The site on this ABM domain-containing protein posed a mixed chemical problem. Its helices presented nonpolar side chains alongside arginine and lysine, while nearby loops carried acidic groups, so the binder, an antibody Fv, faced oily surface and both kinds of charge. All structures and binding outcomes described here were predicted by computer, and none was measured.

Target sequence: MIRFRVGEAVQREFGPRLAAAVEVLSRQKGFVAARTGRNVDDPELLALTMEWENVGSYRRALSPFEVKMAAVPLLSEAIDEPTAYESFEAAHLP

Starting design: VH: QVQLVQSGAEVKKPGASVKVSCKASGYTFTSNFMQWVRQAPGQGLEWMGEIIPDDNEAEYTENFKDRVTMTRDTSTSTVYMELSSLRSEDTAVYYCAREILRKGLFKLFDVWGQGTLVTVSS VL: DIQMTQSPSSLSASVGDRVTITCGASENIDILLNWYQQKPGKAPKLLIYGASNLADGVPSRFSGSGSGTDFTLTISSLQPEDFATYYCQNTFESPYTFGQGTKVEIK

Predicted structure:
């Protein structure tokens, strides 16, 4: 899950950039799905959620040149936080 | 706390092989790339390659791909780097390092092992 | 392979000085560059990632700047504990090459 704080004045130009990055990432080996969302209580807070077959596929997806050209400028604007999560069932939390 | 603990120093003859271990603790071993970097005495850092323990896939620099093998044992959370056909210029400290990601794209070698001195002498 | 060239190879400075180290890449690597500090007998320590982001626990006197092929590490007020060798690293594409290092000595 990757979050962005995008001021209202720049959201119009941000949307196409987000879509282009998602499109490039969607072609990478191991990609499953992506969703974009806007926080209903804070409309400047946007989220990109992606699902991958495994963590290795996600980490390798950042290597191709086309991904870097499309995604690096966008992702550099992300909120500075860890973004990779592994799936788990809540009842199995240790 | 995240720790990487490497095997001890080794002395080898030219033509031999060495296998350095790197035992990880304090994080999900299979979910992060493990990096290998060496440093010859008085010299800079040289990236050798990486392995992701999840699927045991590795990538090596061209200089090493014919002589290096990186493997892992998930039951012991340990990565191995084996270098064959040793030469005197392979005398170096060999480091393992964990990679993490920030903002979904920045690769950080954030935790390093203590280093393993491999000495190759005739 | 992307070559990383640091300048200077070594420098001497006094405590309190502003120190600047440069790193040049042979190809455009955008902002995908890290800086490390290494003290004698120790493993490298990450200082800066993504050209300008300070790693956790690194003092604010360290800063990084640059994009494309030209990058700079700055220590705004040199401290005795900053005596070390500094390395830049390409993280744009493998091999993830390092610069040759810059040794900073305290006068």

Numbering runs sequentially along each chain rather than following an antibody scheme. Binder residues are labeled VH or VL, and unlabeled residues are the target's.

In the starting model, CDR-H3 reached across the site, with VH E99 paired with R59, VH R102 with D80, and VH L101 and L105 against the helices. VH D55 formed a salt bridge with R60, and VL F92 rested on F65 and K68. Each variant was compared with the working design, the best at that point.

## Variant 1: VH 32 and VL 92

N to H at VH position 32, with F to V at VL position 92, left computed binding about level, and neither was kept. The CDR-H1 histidine hydrogen-bonded to R59, which asparagine had only grazed. The CDR-L3 valine retained the F65 contact and the backbone hydrogen bond to K68 but no longer lay against that lysine. Gain and loss may have offset each other.

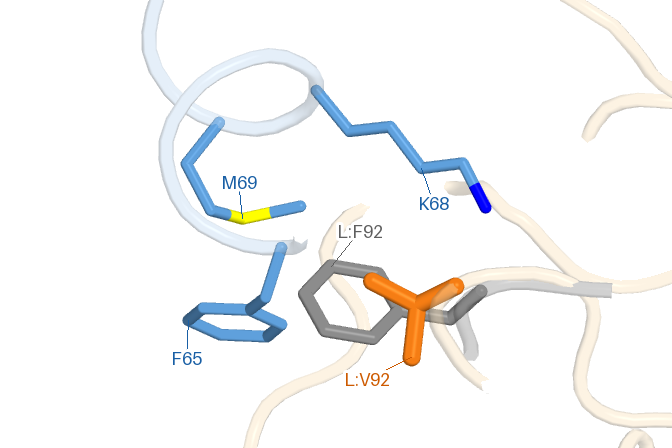
F to V at VL position 92, with the old side chain in gray, the new in orange, and target F65, K68 and M69 in blue. The close-ups each come from a single predicted structure, whose polar contacts are dashed; the text goes by what most predictions agree on, which may be fewer bonds.

## Variant 2: VH 54 and 105

D to E at VH position 54 and L to Y at VH position 105 came out ahead in the prediction, and both entered the working design. In CDR-H2, the longer glutamate reached N54 and hydrogen-bonded to the G56 backbone, where aspartate had hardly made contact. Tyrosine kept leucine's contacts with V72 and L75, added L62 and K68, and hydrogen-bonded to the L62 backbone. Either substitution could have contributed.

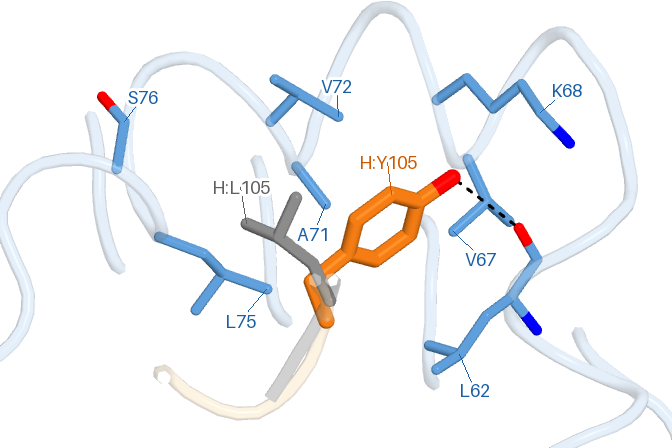
L to Y at VH position 105, with target L62, K68, V72, L75 and neighbors.

## Variant 3: VH 55 and 105

D to H at VH position 55, with Y to I at VH position 105, was computed to be unfavorable. Histidine traded the R60 salt bridge for a hydrogen bond to N54. Isoleucine still touched L62, V72 and L75 but lost K68 and had no hydroxyl for the L62 backbone. Both losses were plausible causes.

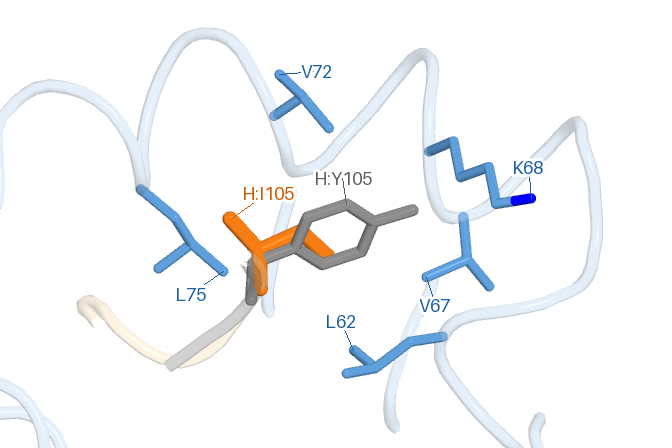
Y to I at VH position 105, with target L62, V67, K68, V72 and L75.

## Variant 4: VH 104 and 105

Computed binding went down sharply with G to A at VH position 104 and Y to K at VH position 105. Alanine touched I2 and L75 but gave up glycine's backbone hydrogen bonds to Y58 and T83. Lysine left L62, K68 and L75 and hydrogen-bonded to S76, while VH F106 lost V72 and S76. An added methyl and a charge beside nonpolar surface may together have unseated the loop tip.

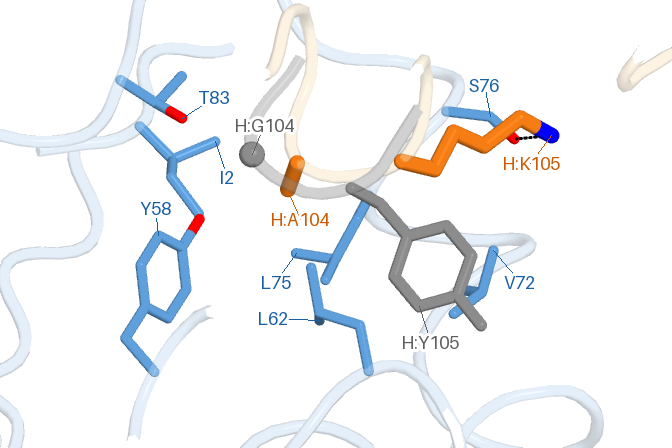
G to A at VH position 104 and Y to K at VH position 105, with target Y58, V72, L75, S76, T83 and neighbors.

## Variant 5: VH 104 and 105

G to E at VH position 104 and Y to G at VH position 105 were together expected to reduce affinity. Glutamate reached I2 and L75 and hydrogen-bonded to Y58 and T83 in place of glycine's backbone. With the ring gone, VH position 105 merely brushed V72, and the salt bridge from VH E99 to R59 also disappeared. The new contacts apparently could not repay these losses.

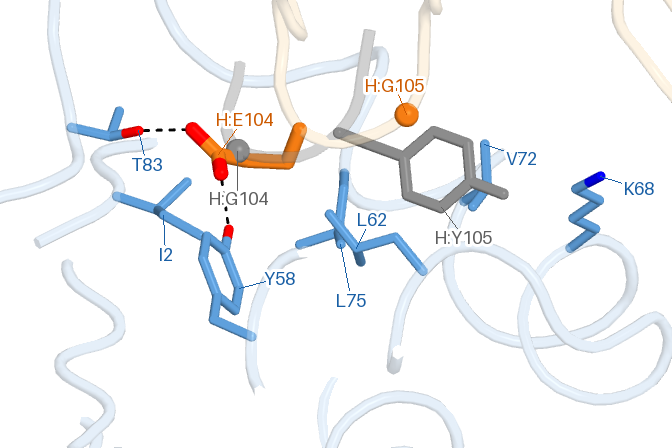
G to E at VH position 104 and Y to G at VH position 105, with target Y58, L62, V72, L75, T83 and neighbors.

## Variant 6: VH 55

D to N at VH position 55 came out behind in the prediction. The salt bridge to R60 dwindled to a faint contact. Because asparagine nearly matches aspartate in shape and was the only substitution, the result pointed to the negative charge itself.

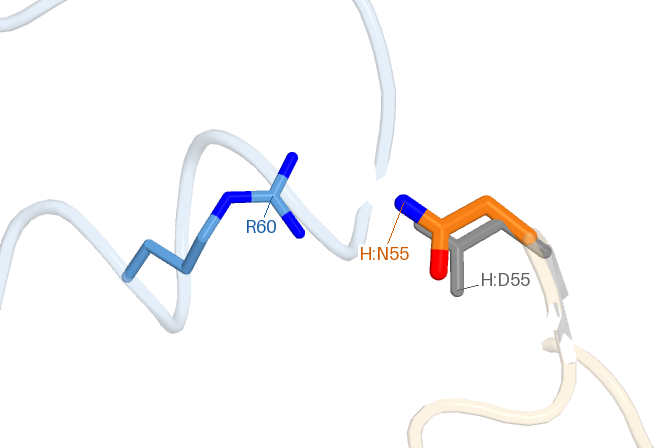
D to N at VH position 55, with target R60.

## Variant 7: VH 54 and VL 49

With E to S at VH position 54 and Y to L at VL position 49, computed binding went down. The short serine lost glutamate's contact with N54 and its hydrogen bond to the G56 backbone. In the VL framework, tyrosine had lain against D80 and hydrogen-bonded to it, whereas leucine made no lasting contact. Their separate costs were unresolved.

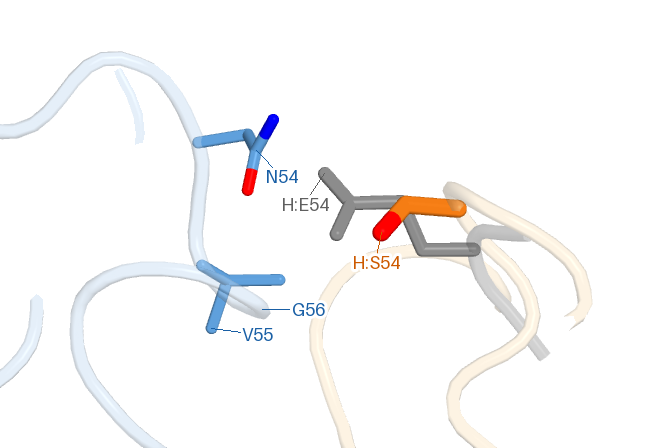
E to S at VH position 54, with target N54, V55 and G56.

## Variant 8: VH 99

E to T at VH position 99 was computed to be unfavorable. The salt bridge to R59 gave way to a backbone hydrogen bond, and VH S31 and N32 also hydrogen-bonded to that arginine. Neutral partners seemed a poor replacement for a carboxylate, although contacts with V72 and S76 were lost as well.

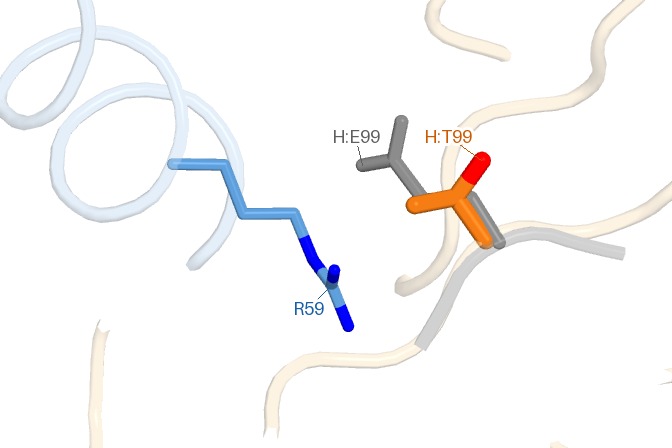
E to T at VH position 99, with target R59.

## Variant 9: VH 32 and VL 96

N to H at VH position 32, with Y to G at VL position 96, came out far ahead in the prediction, and both were carried forward. Neither new residue held a contact with the target, so direct contacts did not explain the gain. Elsewhere, VH E50 formed a salt bridge with R59 and VH I52 met V55. Removing the CDR-L3 ring may have let neighboring loops resettle, since the same histidine had brought no net gain in variant 1, but the glycine was never tested alone.

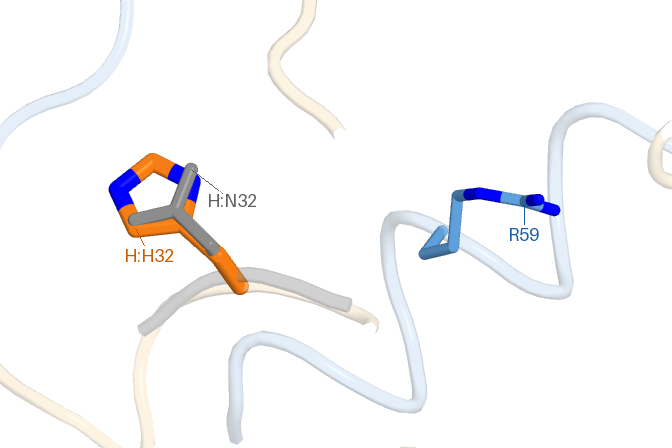
N to H at VH position 32, with target R59.

## Variant 10: VH 33

F to L at VH position 33 was expected to enhance affinity and joined the working design. Phenylalanine had touched G56 and R59, and leucine kept only R59. VH I52 shifted from V55 to G56 and VH L101 regained R59, while the VH E50 salt bridge vanished. The smaller CDR-H1 side chain perhaps fitted better around the arginine, though the contacts gave no clear answer.

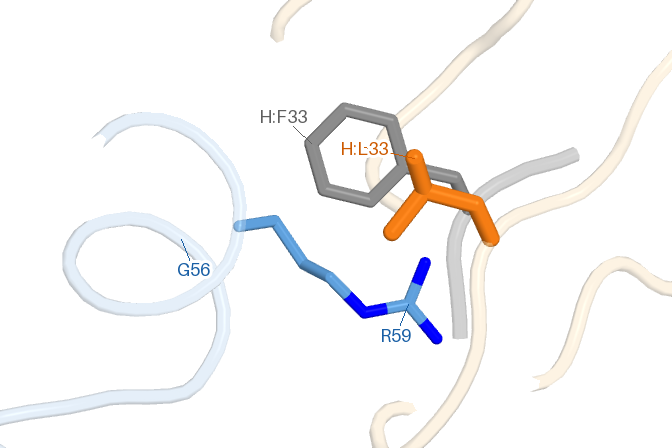
F to L at VH position 33, with target G56 and R59.

## Variant 11: VH 55 and VL 30

D to L at VH position 55 and D to G at VL position 30 were computed to be strongly unfavorable. Leucine could not form the R60 salt bridge and only skimmed that region. The CDR-L1 aspartate had scarcely reached V72, and glycine made no stable contact. Given variant 6, the missing charge opposite R60 probably explained part of the drop.

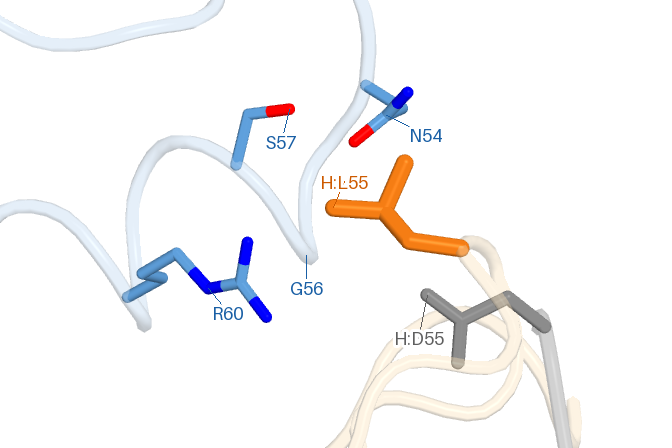
D to L at VH position 55, with target N54, G56, S57 and R60.

## Variant 12: VH 101 and VL 30

L to R at VH position 101, with D to E at VL position 30, came out far behind in the prediction. Leucine had nestled against Y58, R59 and L62. Arginine lost Y58 and brought its positive charge near that of R59. The VL glutamate stayed peripheral, like the aspartate before it, making repulsion the likelier cause.

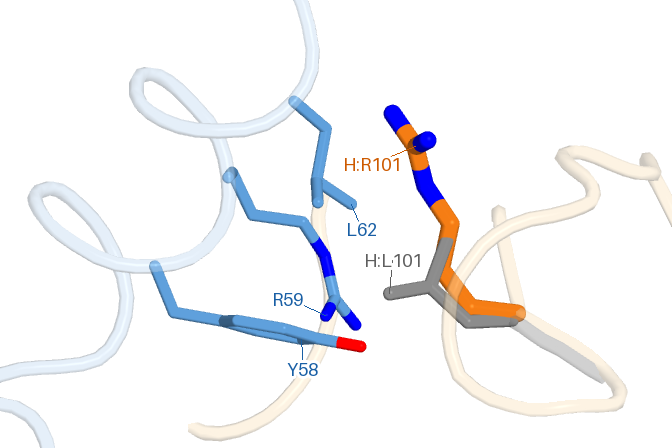
L to R at VH position 101, with target Y58, R59 and L62.

## Variant 13: VH 31 and 55

S to A at VH position 31 and D to E at VH position 55 left expected affinity essentially unchanged, and the working design stayed as it was. Serine and alanine both made only glancing contact with V55. Glutamate preserved the R60 salt bridge, suggesting that charge mattered more than length there.

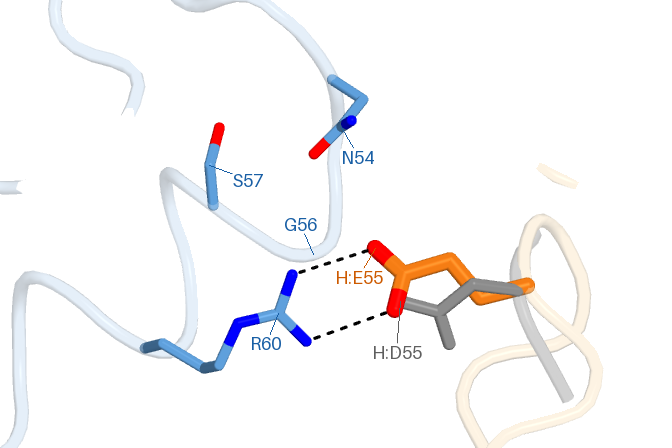
D to E at VH position 55, with target N54, G56, S57 and R60.

## Variant 14: VH 101 and VL 49

Computed binding went down with L to F at VH position 101 and Y to F at VL position 49. The VH phenylalanine reached the same residues as leucine, so its bulk added no partner. The VL phenylalanine stayed against D80 but lacked the hydroxyl to hydrogen-bond with it. That loss echoed variant 7, though neither variant isolated it.

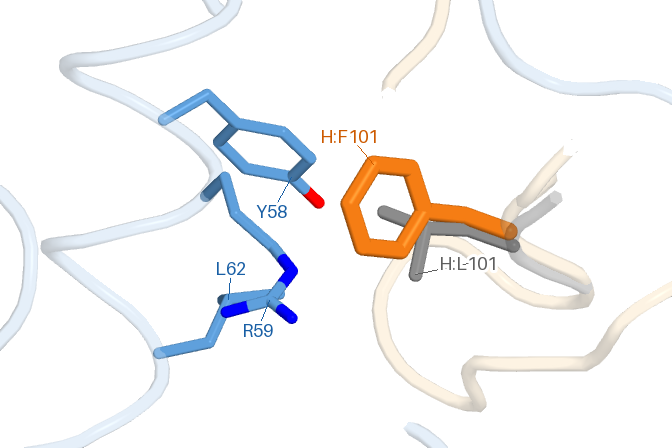
L to F at VH position 101, with target Y58, R59 and L62.

## Variant 15: VH 105 and VL 31

Y to S at VH position 105, with I to M at VL position 31, was expected to reduce affinity greatly. Serine touched V72 and L75 but lost tyrosine's reach to L62, K68 and A71, including its hydrogen bonds. In CDR-L1, methionine gave up isoleucine's contact with V72, as did VH F106. Poorer coverage of this nonpolar patch was the probable cause.

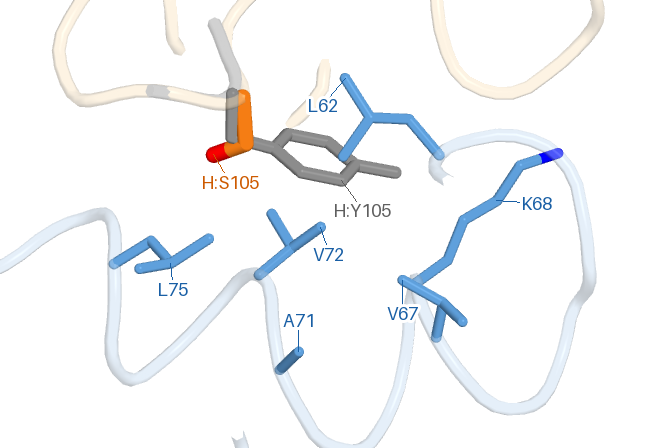
Y to S at VH position 105, with target L62, K68, A71, V72, L75 and V67.

## The final design

Variant 10 was the best overall, far ahead of the start in the prediction and with a confidently modeled interface. It carried N to H at VH position 32, F to L at VH position 33, D to E at VH position 54, L to Y at VH position 105 and Y to G at VL position 96.

Final design: VH: QVQLVQSGAEVKKPGASVKVSCKASGYTFTSHLMQWVRQAPGQGLEWMGEIIPEDNEAEYTENFKDRVTMTRDTSTSTVYMELSSLRSEDTAVYYCAREILRKGYFKLFDVWGQGTLVTVSS VL: DIQMTQSPSSLSASVGDRVTITCGASENIDILLNWYQQKPGKAPKLLIYGASNLADGVPSRFSGSGSGTDFTLTISSLQPEDFATYYCQNTFESPGTFGQGTKVEIK

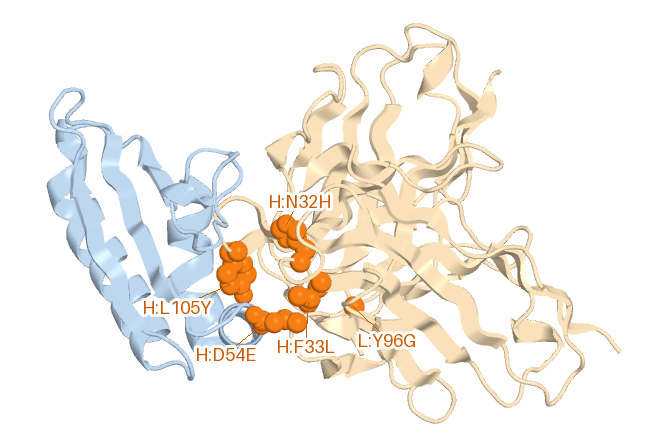
The final complex, with the target in pale blue, the binder in pale orange and side chains that differ from the start as orange spheres.

## What this target wants

The predictions favored carboxylates facing the target's arginines: glutamate at VH position 99 for R59, and either acid at VH position 55 for R60. Neutral replacements came out behind at both. Beside R59, leucine was preferred to phenylalanine at VH position 33.

Other preferences rested on paired substitutions and were less certain. The patch around L62, K68, V72 and L75 favored tyrosine at VH position 105, whose ring covered the surface while its hydroxyl reached the backbone, with glycine preceding it. Leucine suited VH position 101, glutamate at VH position 54 reached the G56 backbone, and tyrosine at VL position 49 served D80. VH R102, K103 and F106 also carried modeled contacts but were never varied. Histidine at VH position 32 with glycine at VL position 96 was strongly favored despite making no direct contact.

The predictions argued against a positive side chain at VH position 101 next to R59, a small or charged one at VH position 105, and loss of the hydroxyl facing D80.